Our target was a ParA family protein from bacteria, and a 71-residue minibinder was designed against it.

The target's sequence: MTKIVSFINLKGGVGKTTTAVNIAAALAEDGERVLVIDLDPQTNATVSLISQNEWQDCRDNGQTLFHLFNDMLEVLSEFNIVESIYFDAGGIEGLDLLPSSMFLVDIQDSIPDMDNKAYVSHVDVLGNAIEDIKDDYDYIIIDCPPNLGAITLNGINISDCYVVPTVPDILSKIGISLIL

The starting binder, our first baseline: SIQKLYIRFMKLNVIIILPKKEGEPVPEDKKERFRELKRRLKKHGIKVTVKVVNDNEAIYDNGKYDFDALQ

Backbone model:
């Protein structure tokens, strides 16, 4: 059964996206089928996993999470879930990516308005979009924005658990500074 | 290729927040699946703490994340 896991921040958070991507890679190295969903308008997971040229192609072809939400807001049909999955991202077999776009920042405040127009609540857009492909994966790792807005709620709403990166137990500010 | 150069050999610490319905136990099959995830992450050097919380306490306390309630 697919495990859906949202990565969220603590106050003063450390390395949320880096931790999410490293955990996804570790699971894929173990032979699990992993999908990373980059919900963050800052796109850090996306740019860590695919090249600028590959990402530009995704944007040009309507293959980002911006296009998913924008289709619902503008009543368009540009986004196709199967065509938007970037397979073996970062050259890692079994680690797939559903990329983000910075244009999410332009629509994030408008997403709740779709409840006036659509049959589907604005927090169910992602869950509905992935329903047909989620069983292809052992893990779905969602890298959430650093806020509790409509985009984050789409990730949280479908997640079985949440993961919060923390400071290492043996962390000494002095020891870490000398290494860095 | 992935951030291996950035945190490759550092010990990562994570808290897995496992929500449940108030008044109901976590199903045993769900507990076993997350025990397996914990084992896999620990094999890769990741320190994992699992916290079970009620749904309404993890996400909606005062309208934002309130992780002090995890202590």
């Amino acid at each position: 059964m697919t495990k859906i896991v949202s990565f969220i921040n603590l106050k003063g958070g450390v390395g949320k996206t880096t931790t999410a991507v490293n955990i996804a890679a570790a699971l894929a190295e173990d032979g699990e089928r992993v999908l990373v969903i980059d919900l963050d308008p800052q796109t850090n997971a996306t740019v860590s996993l695919i090249s600028q040229n590959e990402w530009q192609d995704c944007r040009d072809n309507g293959q980002t999470l911006f296009h998913l939400f924008n289709d619902m807001l503008e009543v368009l049909s540009e986004f196709n879930i199967v065509e938007s999955i970037y397979f073996d991202a970062g050259g890692i077999e079994g680690l797939d990516l559903l990329p983000s776009s910075m244009f999410l920042v332009d629509i994030q405040d408008s997403i709740p308005d779709m409840d006036n127009k659509a049959y589907v609540s604005h927090v169910d857009v992602l869950g509905n979009a992935i329903e047909d492909i989620k069983d292809d994966y052992d893990y779905i790792i969602i890298d959430c924005p650093p806020n509790l807005g409509a985009i984050t709620l789409n990730g949280i709403n479908i997640s079985d658990c949440y993961v919060v990166p923390t400071v290492p137990d043996i962390l000494s500010k002095i020891g870490i500074s000398l290494i860095l | 290729s992935i951030q291996k150069l950035y945190i490759r050999f550092m010990k990562l610490n994570v808290i897995i927040i496992l929500p449940k319905k108030e008044g109901e136990p976590v199903p045993e099959d769900k507990k076993e699946r997350f025990r397996e995830l914990k084992r896999r992450l620990k094999k890769h050097g990741i320190k994992v703490t699992v916290k079970v919380v009620n749904d309404n306490e993890a996400i909606y306390d005062n309208g934002k994340y309130d992780f002090d309630a995890l202590q």

Everything I'll show, the structures as well as the verdicts on binding, was computed, and no experiment stands behind any of it.

The first variant was L18H + K64V. In the baseline, the binder's Leu18, on its first strand, sat at the edge of the target's Asp160 and Cys161, while Lys64, in a loop, just reached the target's Leu148. With L18H + K64V in place, predicted binding fell steeply. The model could no longer place the binder reliably, so there were no new contacts to read. The slight old contacts don't explain so large a drop, and the baseline stayed as it was.

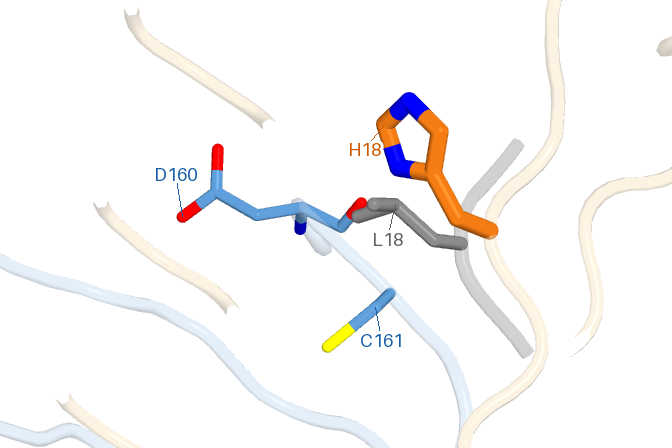
Close-up of L18H, with the old side chain in gray, the new one in orange, and the target's Asp160 and Cys161 in blue. Only one of the repeated predictions is pictured each time, with dashes for its possible hydrogen bonds; only those that persist from model to model count as bonds in the text.

Next came R40K + K47E. Arg40, on the binder's second helix, lay against the target's Leu27 and formed salt bridges with its Asp30 and Glu32. Lys47, on the second strand, had no lasting contact with the target. Our model estimated that R40K + K47E diminished binding. Again no dependable placement emerged. Lysine keeps arginine's positive charge, so charge at position 40 doesn't account for the loss. Both mutations were dropped.

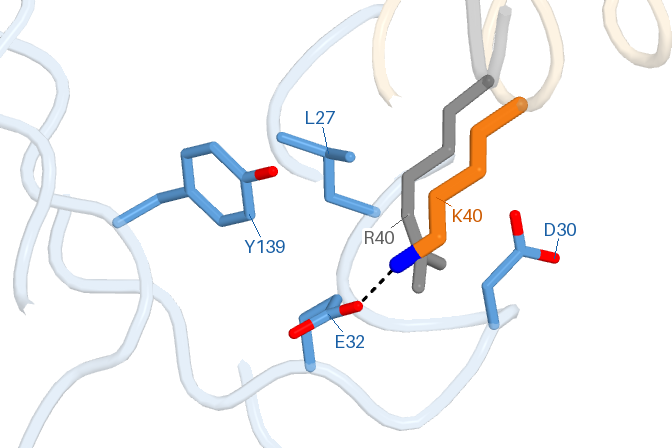
Close-up of R40K, with the target's Leu27, Asp30, Glu32 and Tyr139.

Then we had R33K + Y60E. Arg33, on helix 2, rested on the target's Lys3, and Tyr60, on helix 3, touched nothing on the target for long. What R33K + Y60E produced, where the target was concerned, was tighter predicted binding. Lys33 now met the target's Met1, Lys3 and Asp160, with a salt bridge to Asp160 and a hydrogen bond to the backbone of Thr2. Glu60 still made no steady contact. The new pairing of opposite charges at Asp160 may have helped. Both mutations went into the baseline.

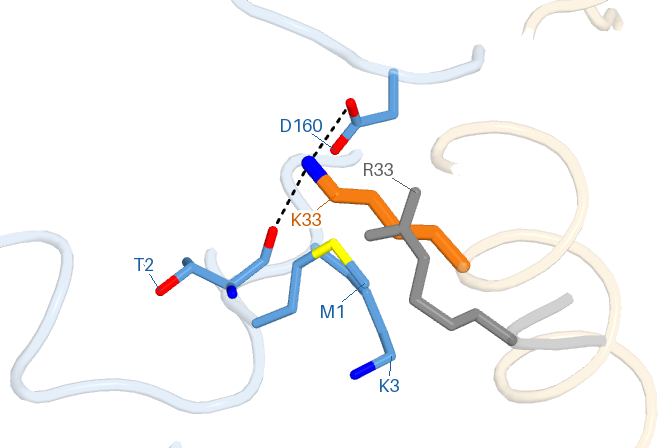
Close-up of R33K, with the target's Met1, Thr2, Lys3 and Asp160.

On that background we looked at L12K + L70I, two loop positions. Leu12 came just within reach of the target's Thr19, and Leu70 packed against its Leu10. Binding to the target was what we examined for this variant, and the predicted result was a loss relative to the baseline. The binder shifted. Lys12 stayed at the fringe of Thr19, Ile70 ended up near Ser177 with little contact, and the binder's Tyr6 picked up Ala25 and Glu29. Losing the greasy contact with Leu10 may have contributed, but the two mutations weren't separated. Neither was kept.

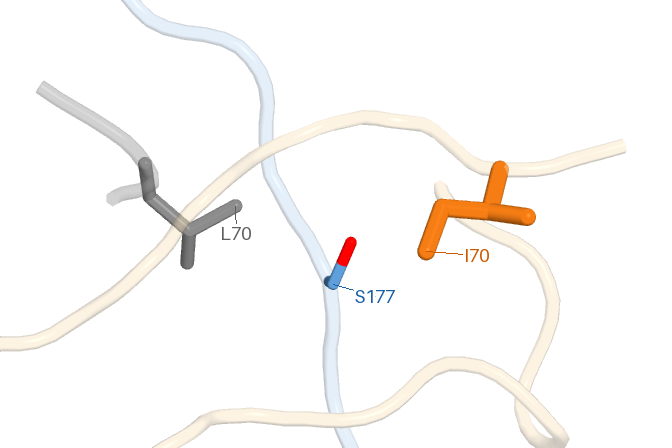
Close-up of L70I, with the old binder laid onto the new pose and the target's Ser177 drawn.

The next variant was E32Q + E36D, both on helix 2. The binder's Glu32 had no steady contact, while Glu36 lay against the target's Lys3, with the target's Glu32 uncomfortably close. Against the baseline, E32Q + E36D likely tied on predicted binding. Asp36 still touched Lys3 and now formed a salt bridge with it. Aspartate keeps the negative charge, which may be why little changed. The baseline stood.

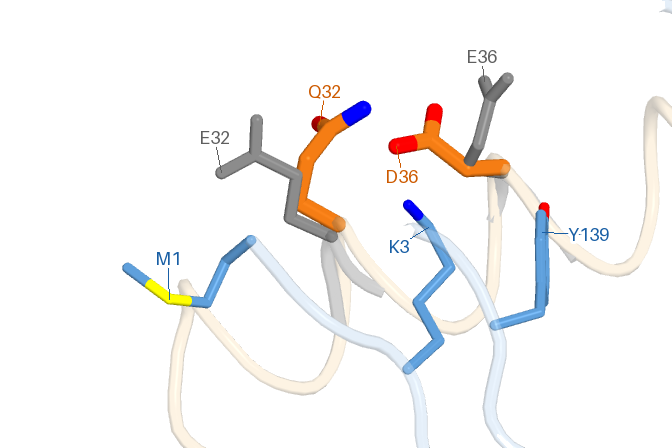
Close-up of E36D and E32Q, with the target's Met1, Lys3 and Tyr139.

I16F + P19W followed, both on the first strand. Ile16 packed on the target's Cys161, and Pro19 on its Tyr162. Under I16F + P19W, predicted affinity for the target went down sharply. No trustworthy arrangement of the complex came back. Both new side chains are larger, and one or both may not have fitted. We went back to the baseline.

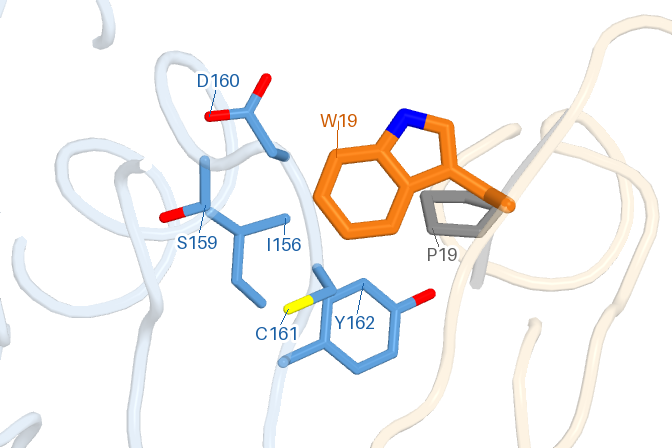
Close-up of P19W, with the target's Ile156, Ser159, Asp160, Cys161 and Tyr162.

Back on helix 2, we had L37F + R40M. Leu37 touched the target's Tyr139, and Arg40 still had its contact with Leu27 and its salt bridges to Asp30 and Glu32. With L37F + R40M in place, predicted binding rose. Phe37 reached the target's Val5, Tyr139, Cys161 and Val163, and Met40 lay against Leu27 and Asp30. The larger aromatic ring probably covered more of that greasy patch, though we can't divide the gain between the two. Both were carried forward.

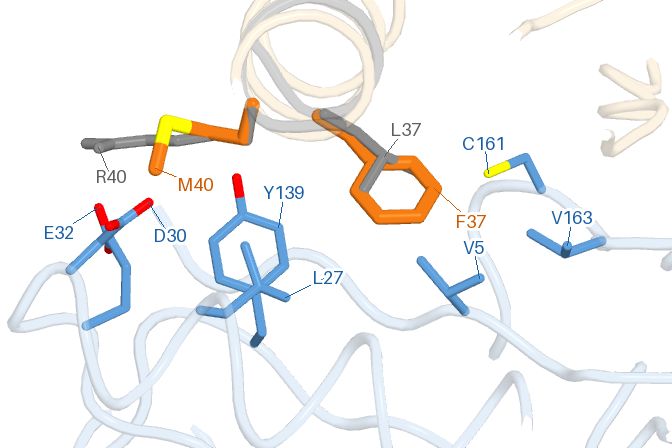
Close-up of R40M and L37F, with the target's Val5, Leu27, Asp30, Glu32, Tyr139, Cys161 and Val163.

We returned to position 40 with M40E + G63E. Met40 had the contacts just described, and Gly63, in a loop, had none that lasted. Our model estimated that M40E + G63E did not change binding. Glu40 kept Leu27 but sat near the target's Asp30 and Glu32, all negatively charged. The binder's Asp29 gained a contact with the target's Met1, which may have offset that strain. The baseline kept Met40 and Gly63.

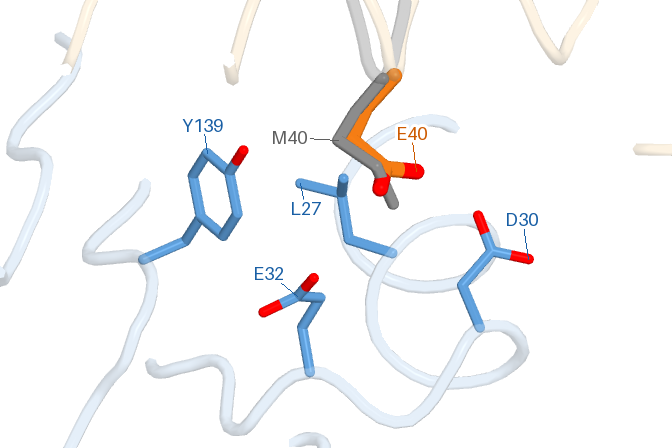
Close-up of M40E, with the target's Leu27, Asp30, Glu32 and Tyr139.

Then came L12V + E36L + F37Y. Leu12 was still at the edge of Thr19, Glu36 now had a salt bridge with the target's Lys3, and Phe37 filled the patch around Tyr139. What L12V + E36L + F37Y produced, where the target was concerned, was much weaker predicted binding. The model lost its grip on where the binder sat. E36L gave up the negative charge facing Lys3, a plausible part of the loss, but nothing isolates it. All three were discarded.

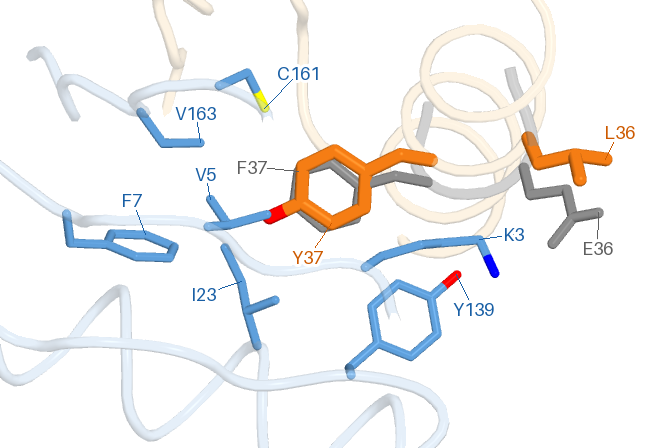
Close-up of F37Y and E36L, with the target's Lys3, Val5, Tyr139, Cys161 and Val163 among the residues drawn.

F9Q + N13T was next. Phe9, on helix 1, had no steady contact. Asn13, on the first strand, hydrogen-bonded through its backbone to the target's Thr166, and its side chain bonded to the backbone of Pro168. Binding to the target was examined once more, and the predicted result was parity with the baseline. Thr13 kept a backbone pairing with Thr166 and touched Leu171, but lost the bond to Pro168. The surviving backbone pairing may explain the tie. Neither mutation was adopted.

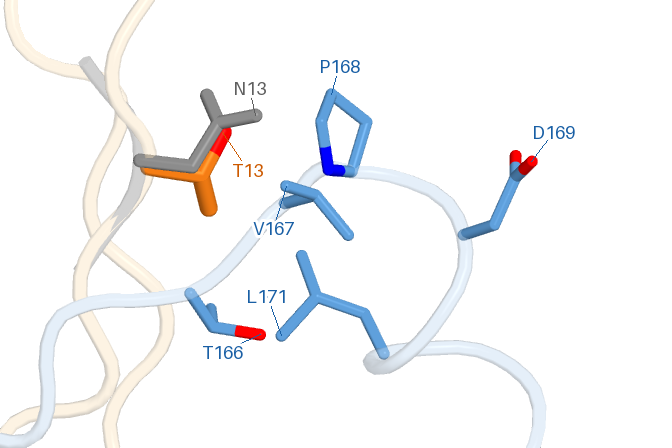
Close-up of N13T, with the target's Thr166, Val167, Pro168, Asp169 and Leu171.

The same position came up again in R8I + N13E + F34V. Arg8, on helix 1, and Phe34, on helix 2, had no lasting contact, and Asn13 was as before. Against the baseline, R8I + N13E + F34V likely won on predicted binding. Glu13 kept its backbone bonds to Thr166, though its charge sat near the target's Asp169. Ile8 touched nothing steadily, while Val34 now packed on Cys161. That smaller greasy side chain may have fitted better there, but the gain belongs to the set. All three joined the baseline.

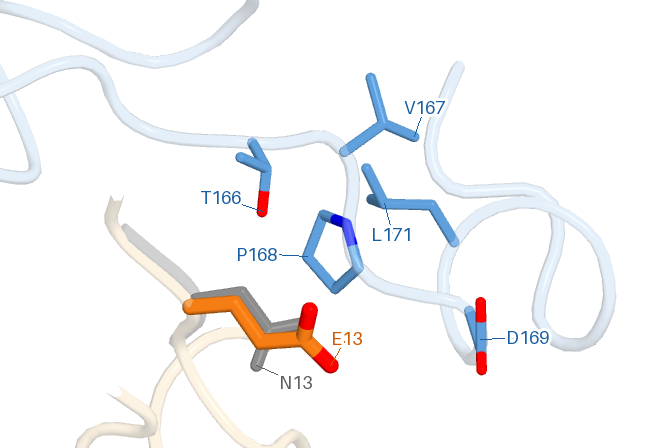
Close-up of N13E, with the target's Thr166, Val167, Pro168, Asp169 and Leu171.

Q3H + H44N came next. Gln3, on helix 1, had only glancing contact with the target's Thr18 and Leu180. His44, on helix 2, packed on Ala26 and Asp30 and hydrogen-bonded to Asp30. Under Q3H + H44N, predicted affinity for the target went up. His3 hydrogen-bonded to Asn22 and packed on Asn22, Ala25 and Ile92. Asn44 kept the bond to Asp30. Nearby, the binder's Lys4 formed a salt bridge with Asp30 as Lys43 lost its own, and Ser1 bonded to Glu29. The added polar contacts may have helped. Both mutations were kept.

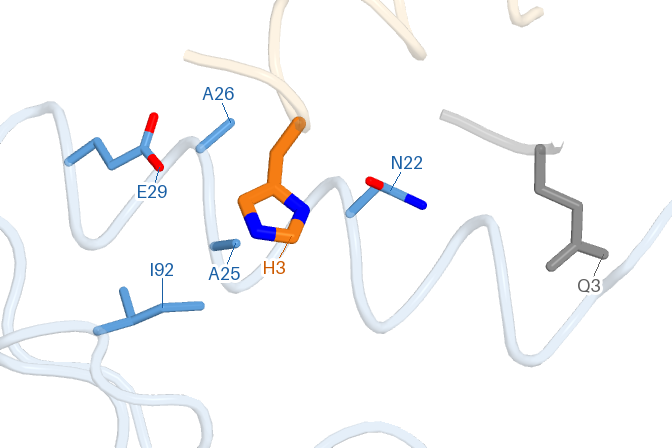
Close-up of Q3H, with the old binder laid onto the new pose and the target's Asn22, Ala25, Ala26, Glu29 and Ile92 drawn.

From there we examined I15S + D55E. Ile15, on the first strand, paired by backbone with the target's Val164 and packed on Thr166. Asp55, on helix 3, had no steady contact. With I15S + D55E in place, predicted binding stayed level. Ser15 lost the packing but kept the backbone pairing, which may have been enough. The baseline was unchanged.

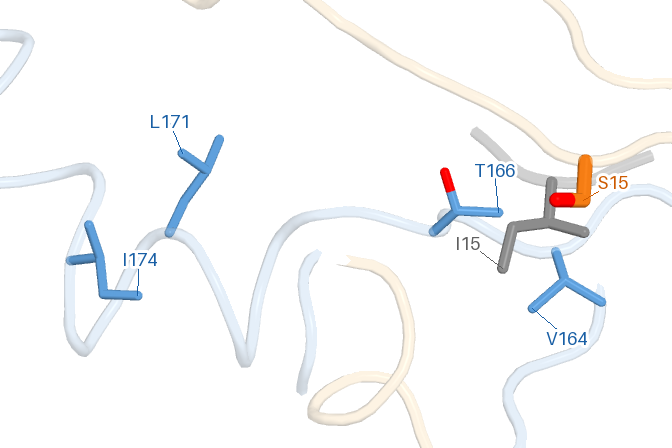
Close-up of I15S, with the target's Val164, Thr166, Leu171 and Ile174.

Y6E + L18V + L41E was a triple. Tyr6, on helix 1, packed on the target's Thr18 and Asn22, Leu18 grazed Asp160 and Cys161, and Leu41, on helix 2, packed on Ile23. Our model estimated that Y6E + L18V + L41E sharply diminished binding. No believable docking survived. Charged glutamates had replaced an aromatic and a greasy contact, a likely but unseparated cause. The baseline held.

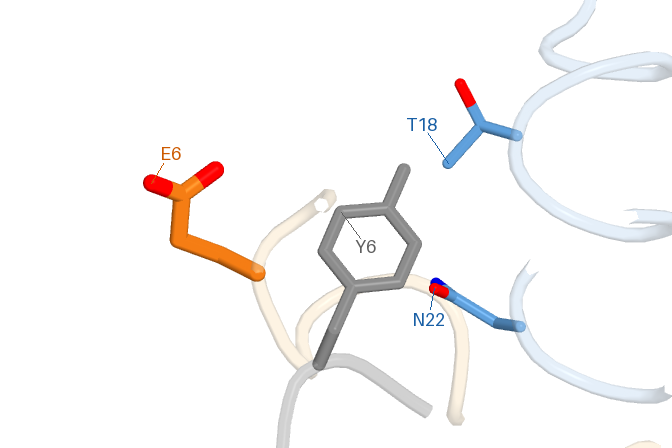
Close-up of Y6E, with the target's Thr18 and Asn22.

Then there was I7L + A58P. Ile7, on helix 1, packed on the target's Asn22, and Ala58, on helix 3, had no steady contact. What I7L + A58P produced, where the target was concerned, was unaltered predicted binding. Leu7 touched Asn22 and Ile23, and Pro58 touched nothing for long. Leucine is about as large and greasy as isoleucine, which fits the tie. Neither was carried forward.

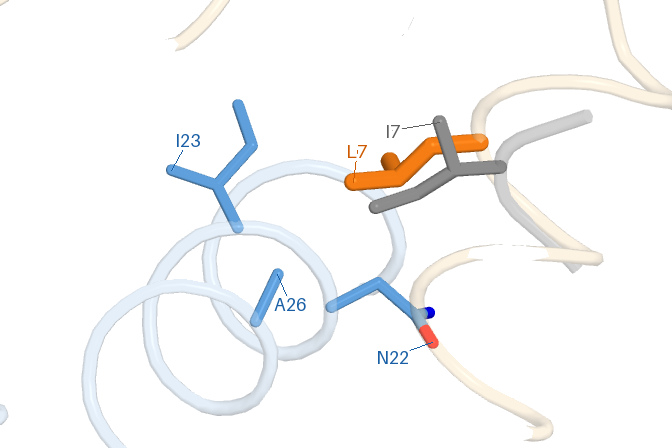
Close-up of I7L, with the target's Asn22, Ile23 and Ala26.

That left the Q3H + H44N variant as the overall best, with every earlier adopted mutation included, and predicted to bind far better than the start.

The final binder: SIHKLYIIFMKLEVIIILPKKEGEPVPEDKKEKVREFKRMLKKNGIKVTVKVVNDNEAIEDNGKYDFDALQ

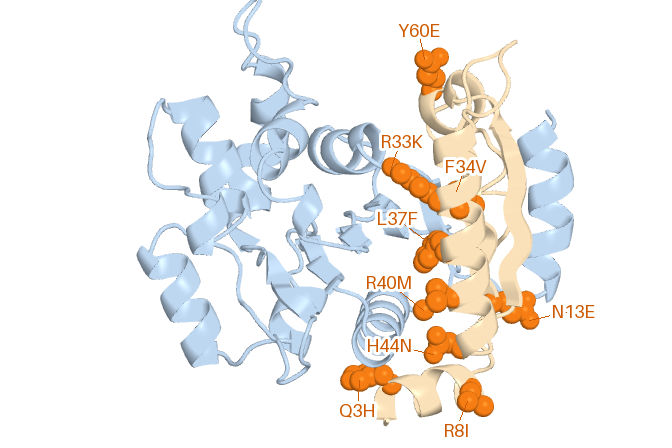
The whole final complex, with the target in pale blue, the binder in pale orange, and the side chains that differ from the start as orange spheres.

So what did this target want? The predictions favored a first strand that pairs by backbone with Thr166, Val164 and Tyr162, through binder positions 13, 15 and 17. Side chains at 13 and 15 had some freedom. On helix 2, they favored lysine at 33 near Asp160, a negative charge at 36 facing Lys3, phenylalanine at 37 in the greasy patch, and a small greasy residue at 34 by Cys161. Position 40 gained with methionine and tied with glutamate, always alongside another mutation. Near Asn22, Glu29 and Asp30, polar or positive groups at 1, 3, 4 and 44 looked useful.

The predictions advised caution with larger aromatics at 16 and 19, glutamate at 6 and 41, leucine at 36, and any change at 18. Each of those came in a losing combination, so the blame remains shared.